# Design review: a minibinder against a SUF system Fe-S cluster assembly protein

The surface this binder covers is formed by the target's N-terminal helix, a later helix, and the loop and strand that follow it. The target is a SUF system Fe-S cluster assembly protein from Gammaproteobacteria, possibly a single domain of it.

Target sequence: MSRLVEVVKSLLPGQGKRRAPSRDQLIEALRTVHDPEIPVNIYDLGLIYRLEVDDQGRVEIDMTLTAPACPVAGTLPHEVGRVIDAVPGVEDAVIHLVWSPPWSKERMSEEAQMKLGLL

Starting binder, 93 residues: NPRFDEIEEIYRQSELVYNLAMEADFSKSQKREIRKKFKKIEKIYKKYLKFKKRYEKGKKISEREYEIFSAKAVYLLFRYRKRMIKLVYRFTQ

A model of the two together, with the target as the first chain:
Amino acid sequence: MSRLVEVVKSLLPGQGKRRAPSRDQLIEALRTVHDPEIPVNIYDLGLIYRLEVDDQGRVEIDMTLTAPACPVAGTLPHEVGRVIDAVPGVEDAVIHLVWSPPWSKERMSEEAQMKLGLL
Amino acid sequence: NPRFDEIEEIYRQSELVYNLAMEADFSKSQKREIRKKFKKIEKIYKKYLKFKKRYEKGKKISEREYEIFSAKAVYLLFRYRKRMIKLVYRFTQ
Repeated sequence: MSRLVEVVKSLLPGQGKRRAPSRDQLIEALRTVHDPEIPVNIYDLGLIYRLEVDDQGRVEIDMTLTAPACPVAGTLPHEVGRVIDAVPGVEDAVIHLVWSPPWSKERMSEEAQMKLGLL
Repeated sequence: NPRFDEIEEIYRQSELVYNLAMEADFSKSQKREIRKKFKKIEKIYKKYLKFKKRYEKGKKISEREYEIFSAKAVYLLFRYRKRMIKLVYRFTQ
């Protein structure tokens, strides 16, 4: 029993009763995920169309990709799911890949656009 | 392949928790619930190993398809390991 508890605690982020994550914590996690083609994190790239979290830690995300024909479309949503699910307080996460409205460069943060020389 | 290493680690940790839980002083009902969670993890892992074997033998699987499948396997294993570990932790309380 004691070894089981030690192993289980080592594999769970935090112990005991947990509050739902803040929106800012989720945004920080999204900023660790980068587009495979553009050297900008996906949040500043404007790929996140909707981010919601309830008081039970259930997260819902609508996201898109920079190109609808991108052959790696299946990897990025899975990486987002993994990163969000690892945030303390997240009970479950649902990631929706959406295509409307289409992504465009104007969705990038002003800082990201300047970093890429678009402004 | 770093995704393969990650998949192996997640599975190894899942197996460790499962084996310790089966030796713990839990009820038969509790052990049955834990077993259901582990069976799902095992199924995902075995499916990945079959896919990896086909890729390594030069079957009709592109490097890109392998990367996508591996990314999905990492996410699913991580998610289901979390579910099983949370269940086991709850039973220790």

The binder meets this surface mainly through its first and third helices. Each mutant carries one or more changes to the binder and is compared with the current lead, the best design up to that point. All structures and effects on binding are computed predictions, not measurements.

## 1. Glu6 to Gln

Glu6, in the binder's first helix, forms a salt bridge with the target's Arg82. Changing it to Gln is expected to weaken binding, so the starting design remains the current lead.

Gln6 holds no steady contact with the target, and the binder's Phe78 also loses touch with Arg82. Gln is about the size of Glu but neutral, which suggests that the charge holds the arginine in place.

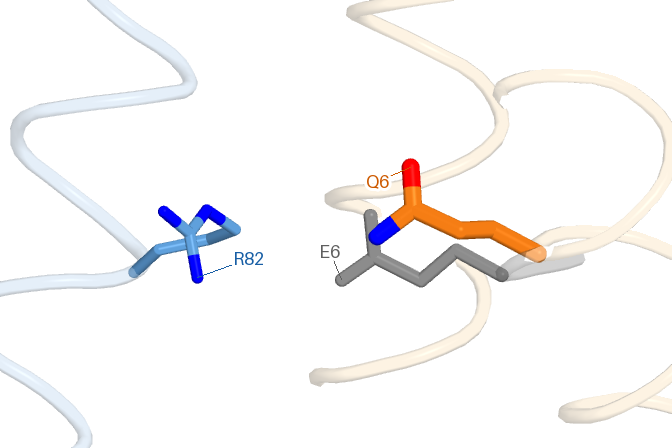
Glu6 to Gln beside the target's Arg82, with the old side chain gray, the new one orange and target residues blue. Each close-up shows one of several predicted models, with close polar atoms joined by dashes; only those that persist from model to model count as bonds in the text.

## 2. Gln13 to Leu

Gln13, also in the first helix, rests against the target's Leu11. Predicted binding after the change to Leu is weaker, and Gln stays.

Leu13 still meets Leu11, and the binder's Lys86 gains a hydrogen bond to the backbone of the target's Glu91. The contacts do not explain the loss.

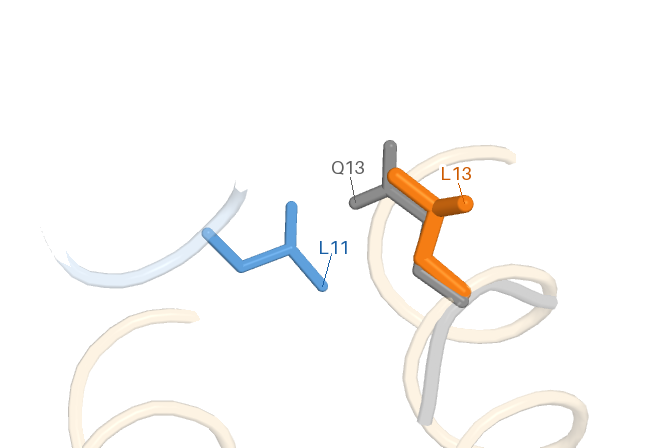
Gln13 to Leu, shown with the target's Leu11.

## 3. Tyr75 to His

Tyr75, in the binder's third helix, lies over the target's Gly81 and Arg82. With Tyr75 to His, modeled binding comes out far stronger, and this mutant becomes the current lead.

His75 sits against the target's His78 and Gly81 and hydrogen-bonds to its Asp85. The binder's Arg79 moves its salt bridge from Asp92 to Asp85, replacing that of the binder's Lys82, and bonds to the backbone of the target's Ala93. The smaller ring probably fits closely over the glycine while offering a nitrogen to the aspartate.

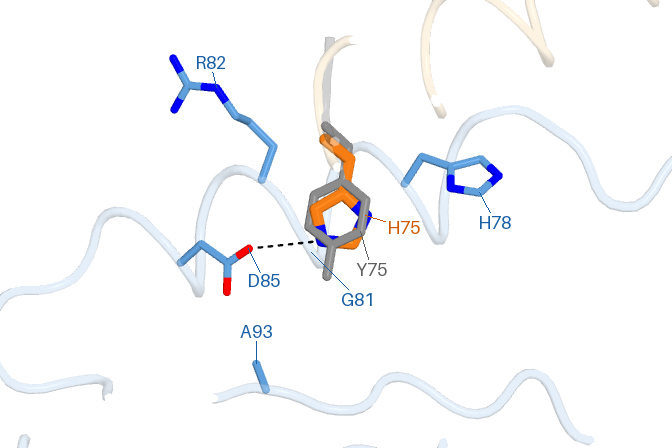
Tyr75 to His, shown with the target's His78, Gly81, Arg82, Asp85 and Ala93.

## 4. Arg3 to Tyr, His75 to Tyr and Tyr89 to Leu

The binder's Arg3, in the first helix, forms a salt bridge with the target's Glu79. His75 bonds to Asp85, and Tyr89, late in the third helix, covers the target's Val8, Lys9 and Leu12. The modeled complex suggests that the three changes together greatly loosen binding, and none is kept.

Tyr3 only grazes the target's Thr75, and Leu89 reaches just Val8. Tyr75 loses the bond to Asp85, and the binder's Arg79 returns to Asp92. Undoing the previous gain is a plausible cause, though this mutant cannot separate the changes.

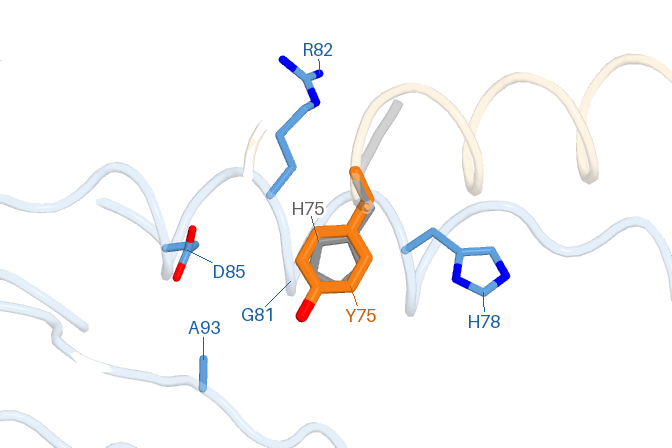
His75 to Tyr, shown with the target's His78, Gly81, Arg82, Asp85 and Ala93.

## 5. His75 to Asn

His75 touches the target's His78 and Gly81 as well as bonding to Asp85. With the current lead as the baseline, His75 to Asn sharply lowers predicted affinity, so His stays.

Asn75 only brushes these residues and Arg82, with no hydrogen bond to Asp85. The binder's Arg3 also loses its salt bridge with Glu79. A small polar group appears insufficient, probably because the site needs the ring's reach and flat face too.

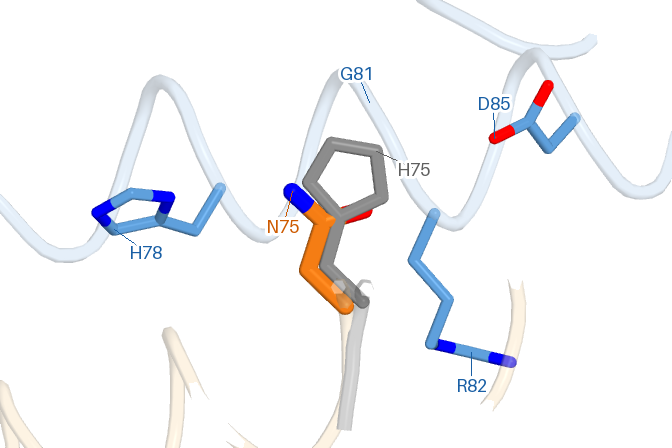
His75 to Asn, shown with the target's His78, Gly81, Arg82 and Asp85.

## 6. Ile85 to Leu

The binder's Ile85, in the third helix, nestles against Val8, Leu11 and Leu12 at the target's N-terminal end. The predicted effect of Ile85 to Leu is that binding gets stronger, and the change joins His75 in the current lead.

Leu85 keeps the same partners, while the binder's Leu20 loses contact with the target's Val7. The contacts alone do not explain the gain. Leu branches farther from the backbone and favors helices more than Ile does, so it may fit this hydrophobic patch more comfortably.

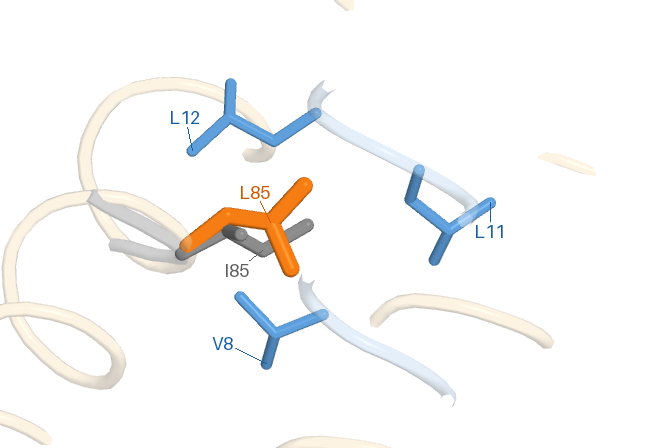
Ile85 to Leu, shown with the target's Val8, Leu11 and Leu12.

## 7. His75 to Tyr

His75, which bonds to the target's Asp85, changes back to Tyr, this time alone and with Leu85 in place. The change is expected to weaken binding greatly and is not kept.

Tyr75 touches the target's His78, Gly81 and Arg82 but makes no hydrogen bond to Asp85. The binder's Arg79 gives up its salt bridge with Asp85 to Lys82, and Phe78 loses the target's Arg82. This supports the idea that His matters for the polar network around Asp85, since a ring alone does not substitute.

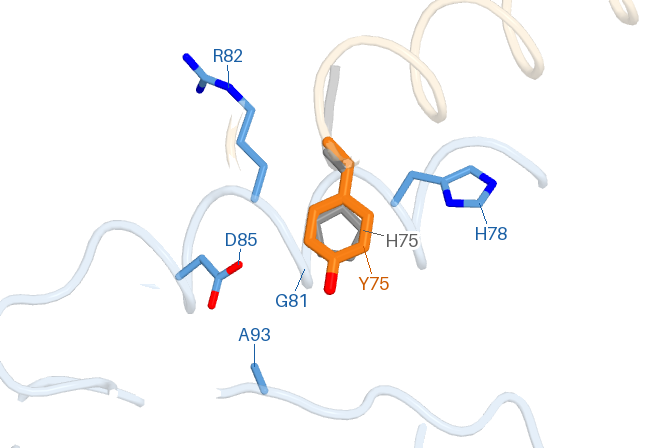
His75 to Tyr, shown with the target's His78, Gly81, Arg82, Asp85 and Ala93.

## 8. Arg3 to Tyr, Arg64 to Gln and Val74 to Asn

The binder's Arg3 pairs with the target's Glu79, while in the third helix Arg64 lies against Pro71 and Val74 against Arg82. Computed binding after these three changes is stronger, and all enter the current lead.

Tyr3 leans on Glu79 and hydrogen-bonds to it, Gln64 keeps the Pro71 contact, and Asn74 only skims Arg82, which His75 now touches. Removing two positive charges may help near the basic Arg82, but no one change can be credited. Tyr3 also appears in mutant 4, so it does not guarantee a gain.

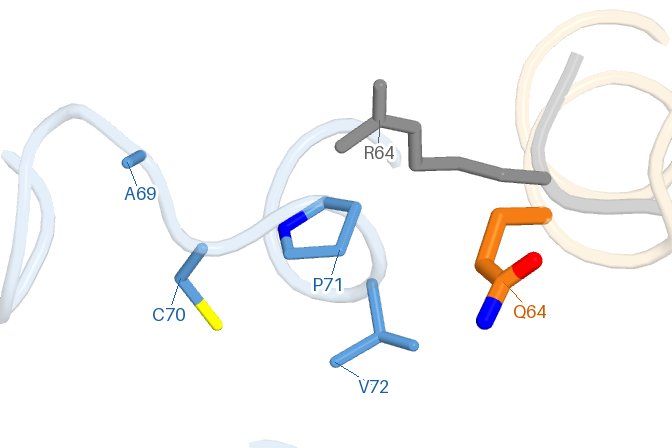
Arg64 to Gln, shown with the target's Ala69, Cys70, Pro71 and Val72.

## 9. Lys72 to Glu

Lys72, in the third helix, lies along the target's His78. With Lys72 to Glu, predicted binding comes out about equal to that of the current lead, which keeps Lys.

Glu72 makes the same contact, and the binder's Gln64 adds a hydrogen bond to the backbone of Pro71. Tolerance of a reversed charge suggests that the contact relies on the side chain's carbon stem.

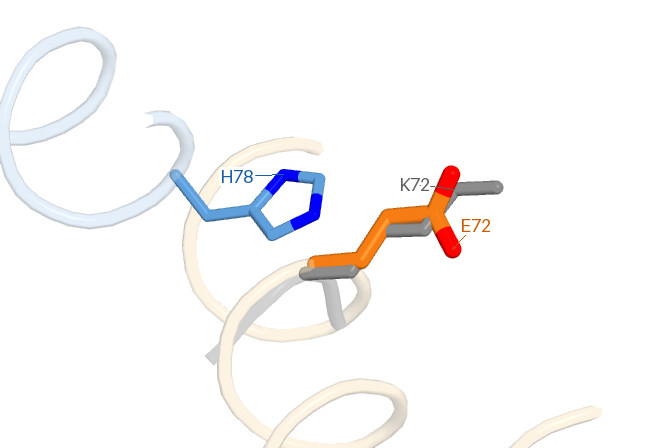
Lys72 to Glu, shown with the target's His78.

## 10. Ile68 to Tyr

Ile68, a turn earlier, covers the target's Gly74. The modeled complex suggests that Ile68 to Tyr leaves binding essentially unchanged, and Ile stays.

Tyr68 spreads across the target's Val72, Gly74 and His78. His75 gains a hydrogen bond to His78, while the binder's Ala71 loses contact with it. There seems to be room for a ring, but little reward for wider coverage.

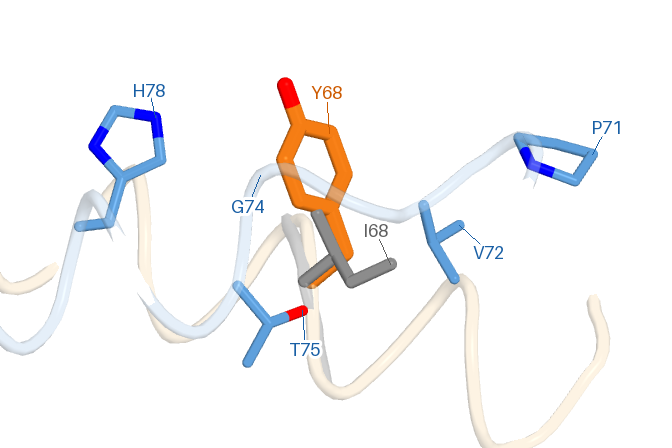
Ile68 to Tyr, shown with the target's Pro71, Val72, Gly74, Thr75 and His78.

## 11. Glu67 to Leu

Glu67, in the third helix, makes only glancing contact with the target's Thr75. Against the current lead, Glu67 to Leu keeps predicted affinity near baseline and is not carried forward.

Leu67 is just as marginal, although Gln64 again bonds to the backbone of Pro71. The position probably lies too far out for a hydrophobic side chain to bury much surface.

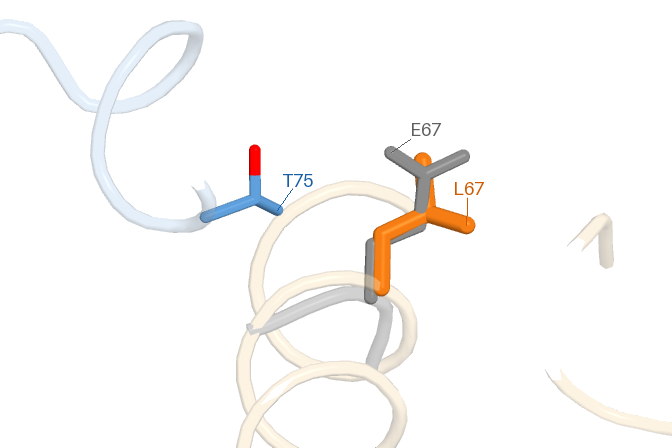
Glu67 to Leu, shown with the target's Thr75.

## 12. Tyr89 to Ser

In the current lead, Tyr89 rests on the target's Val8, Lys9 and Gln15. The expected effect of Tyr89 to Ser is that binding gets neither stronger nor weaker, and Tyr stays.

Ser89 has only faint contact with the target's Val8 and Leu12. Despite its broad footprint, the ring apparently contributes little at this end of the helix.

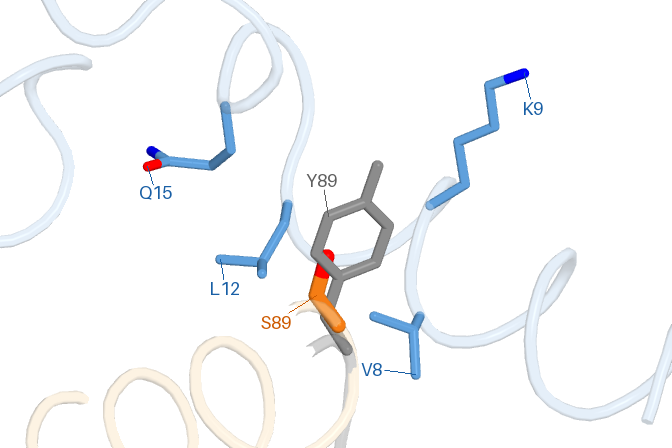
Tyr89 to Ser, shown with the target's Val8, Lys9, Leu12 and Gln15.

## 13. Leu85 to Trp

The binder's Leu85 sits among the target's Val8, Leu11 and Leu12. Leu85 to Trp is expected to weaken binding, so Leu is retained.

Trp85 meets the same residues, but the binder's first helix adjusts: Val17 gains contact with Val8, and Leu16 loses Val7. The bulky ring may crowd its neighbors. Taken with Ile, this suggests that shape matters here as well as hydrophobicity.

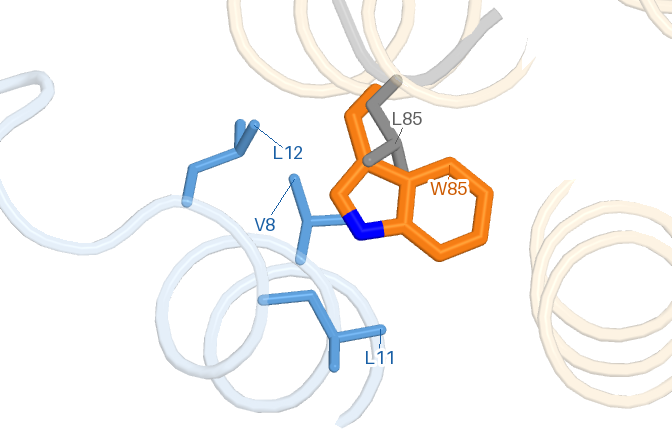
Leu85 to Trp, shown with the target's Val8, Leu11 and Leu12.

## 14. Phe78 to Ile

The binder's Phe78, midway along the third helix, spans the target's Arg82, Asp85 and Ala86. Modeled binding after Phe78 to Ile is far weaker, and the change is dropped.

Ile78 reaches only Arg82. A shorter, branched side chain probably cannot replace the flat ring that covers this stretch of target helix.

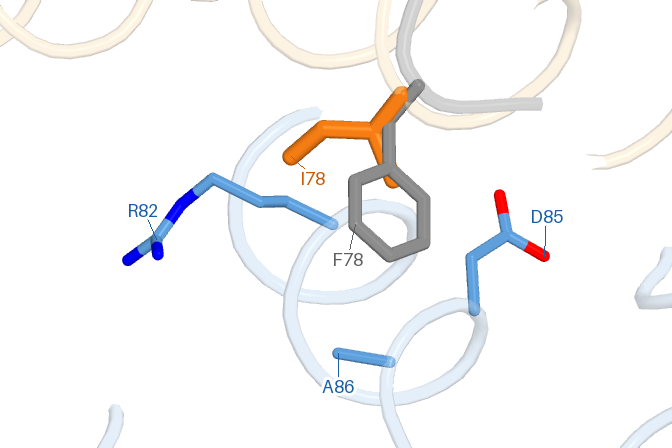
Phe78 to Ile, shown with the target's Arg82, Asp85 and Ala86.

## 15. Tyr3 to Arg, Glu6 to Asp and Leu20 to Phe

In the binder's first helix, Tyr3 bonds to the target's Glu79, Glu6 pairs with Arg82, and Leu20 touches the target's Arg3 and Leu4. With these three changes, computed binding comes out weaker than for the current lead, and none is kept.

The binder's new Arg3 merely brushes Glu79 and Val83, Asp6 preserves the salt bridge, and Phe20 touches only Leu4. Asn74 gains a hydrogen bond to Arg82, but Leu16 loses the target's Val7 and Ala24 loses its Met1. Poorer seating of the first helix may be responsible, though no single change is isolated.

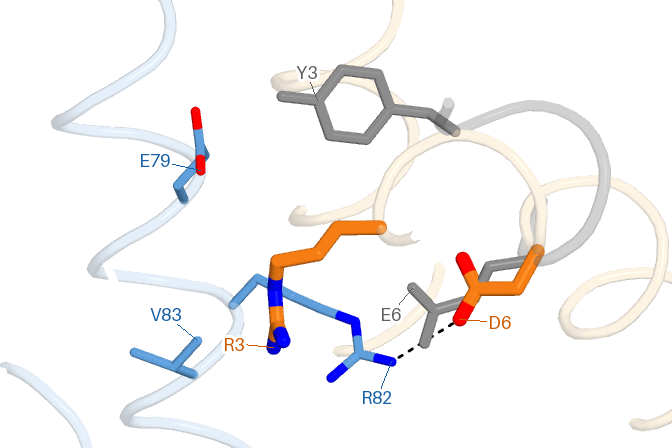
Tyr3 to Arg and Glu6 to Asp, with the old binder laid onto the new pose, beside the target's Glu79, Arg82 and Val83.

## 16. Leu16 to Tyr, Ile68 to Ala and Lys72 to Thr

Leu16, in the first helix, touches the target's Val7, while Ile68 covers Gly74 and Lys72 lies along His78. The modeled complex suggests that this combination loosens binding substantially, so the current lead stands.

Tyr16 keeps Val7 and hydrogen-bonds to the target's Arg3, Thr72 bonds to His78, and Ala68 scarcely reaches Thr75. His75 trades its bond to Asp85 for one to the backbone of Arg82, and Leu20 and Ala24 lose contacts at the target's N terminus. The new hydrogen bonds apparently do not offset these losses, but which change causes them is unresolved.

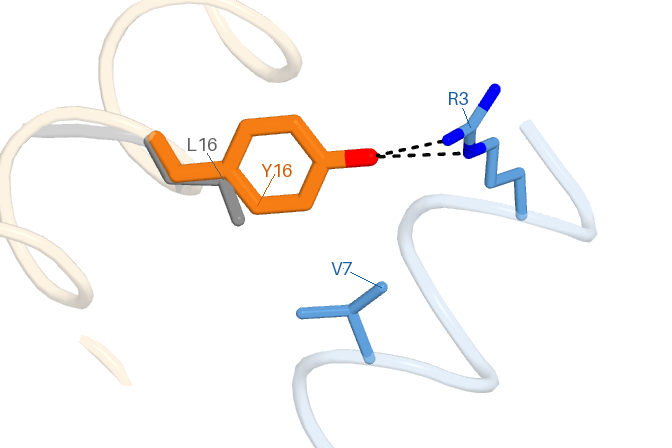
Leu16 to Tyr, shown with the target's Arg3 and Val7.

## 17. Tyr89 to Phe

Tyr89 lies against the target's Val8, Lys9 and Gln15. With the current lead as the baseline, Tyr89 to Phe leaves predicted affinity about the same, and Tyr stays.

Phe89 keeps the same partners. The hydroxyl seems dispensable, consistent with the tolerance of Ser here.

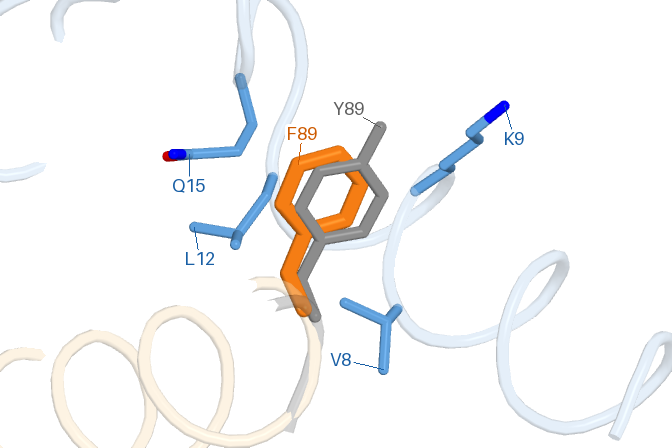
Tyr89 to Phe, shown with the target's Val8, Lys9, Leu12 and Gln15.

## The final design and what the target wants

The overall best is mutant 8, which carries Arg3 to Tyr, Arg64 to Gln, Val74 to Asn, Tyr75 to His and Ile85 to Leu. Its interface is modeled with confidence, and it is predicted to bind far more strongly than the starting design.

Final binder: NPYFDEIEEIYRQSELVYNLAMEADFSKSQKREIRKKFKKIEKIYKKYLKFKKRYEKGKKISEQEYEIFSAKANHLLFRYRKRMLKLVYRFTQ

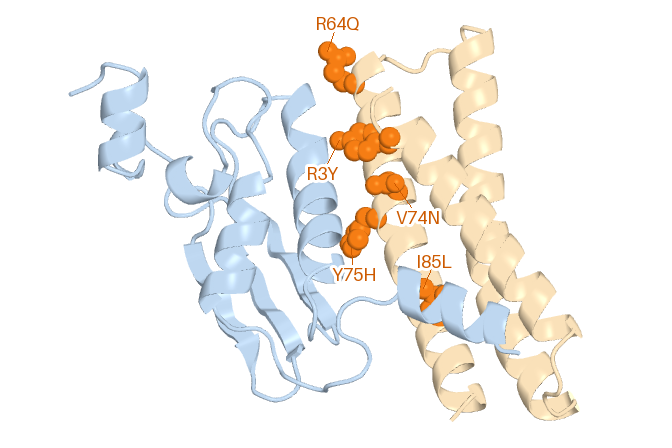
The whole final complex, with the target pale blue, the binder pale orange and the side chains that differ from the start as orange spheres.

The predictions favor a close fit around the target's Gly81, Arg82 and Asp85. On the binder, that means His at 75 to bond to Asp85, supported by Arg79, a broad ring such as Phe at 78, and an acid at 6 facing Arg82. On the target's hydrophobic N-terminal patch, they favor Leu at binder position 85 over Ile or Trp. Tyr3, Gln64 and Asn74 are supported only as a set.

Binder positions 67, 68, 72 and 89 each tolerate the single changes tried, with no predicted gain. The predictions argue against Tyr or Asn at 75, Ile at 78, neutral Gln at 6, Leu at 13 and the bulk of Trp at 85. They also counsel against combinations that cost His75 its bond to Asp85 or loosen the first helix's contacts with the target's N terminus.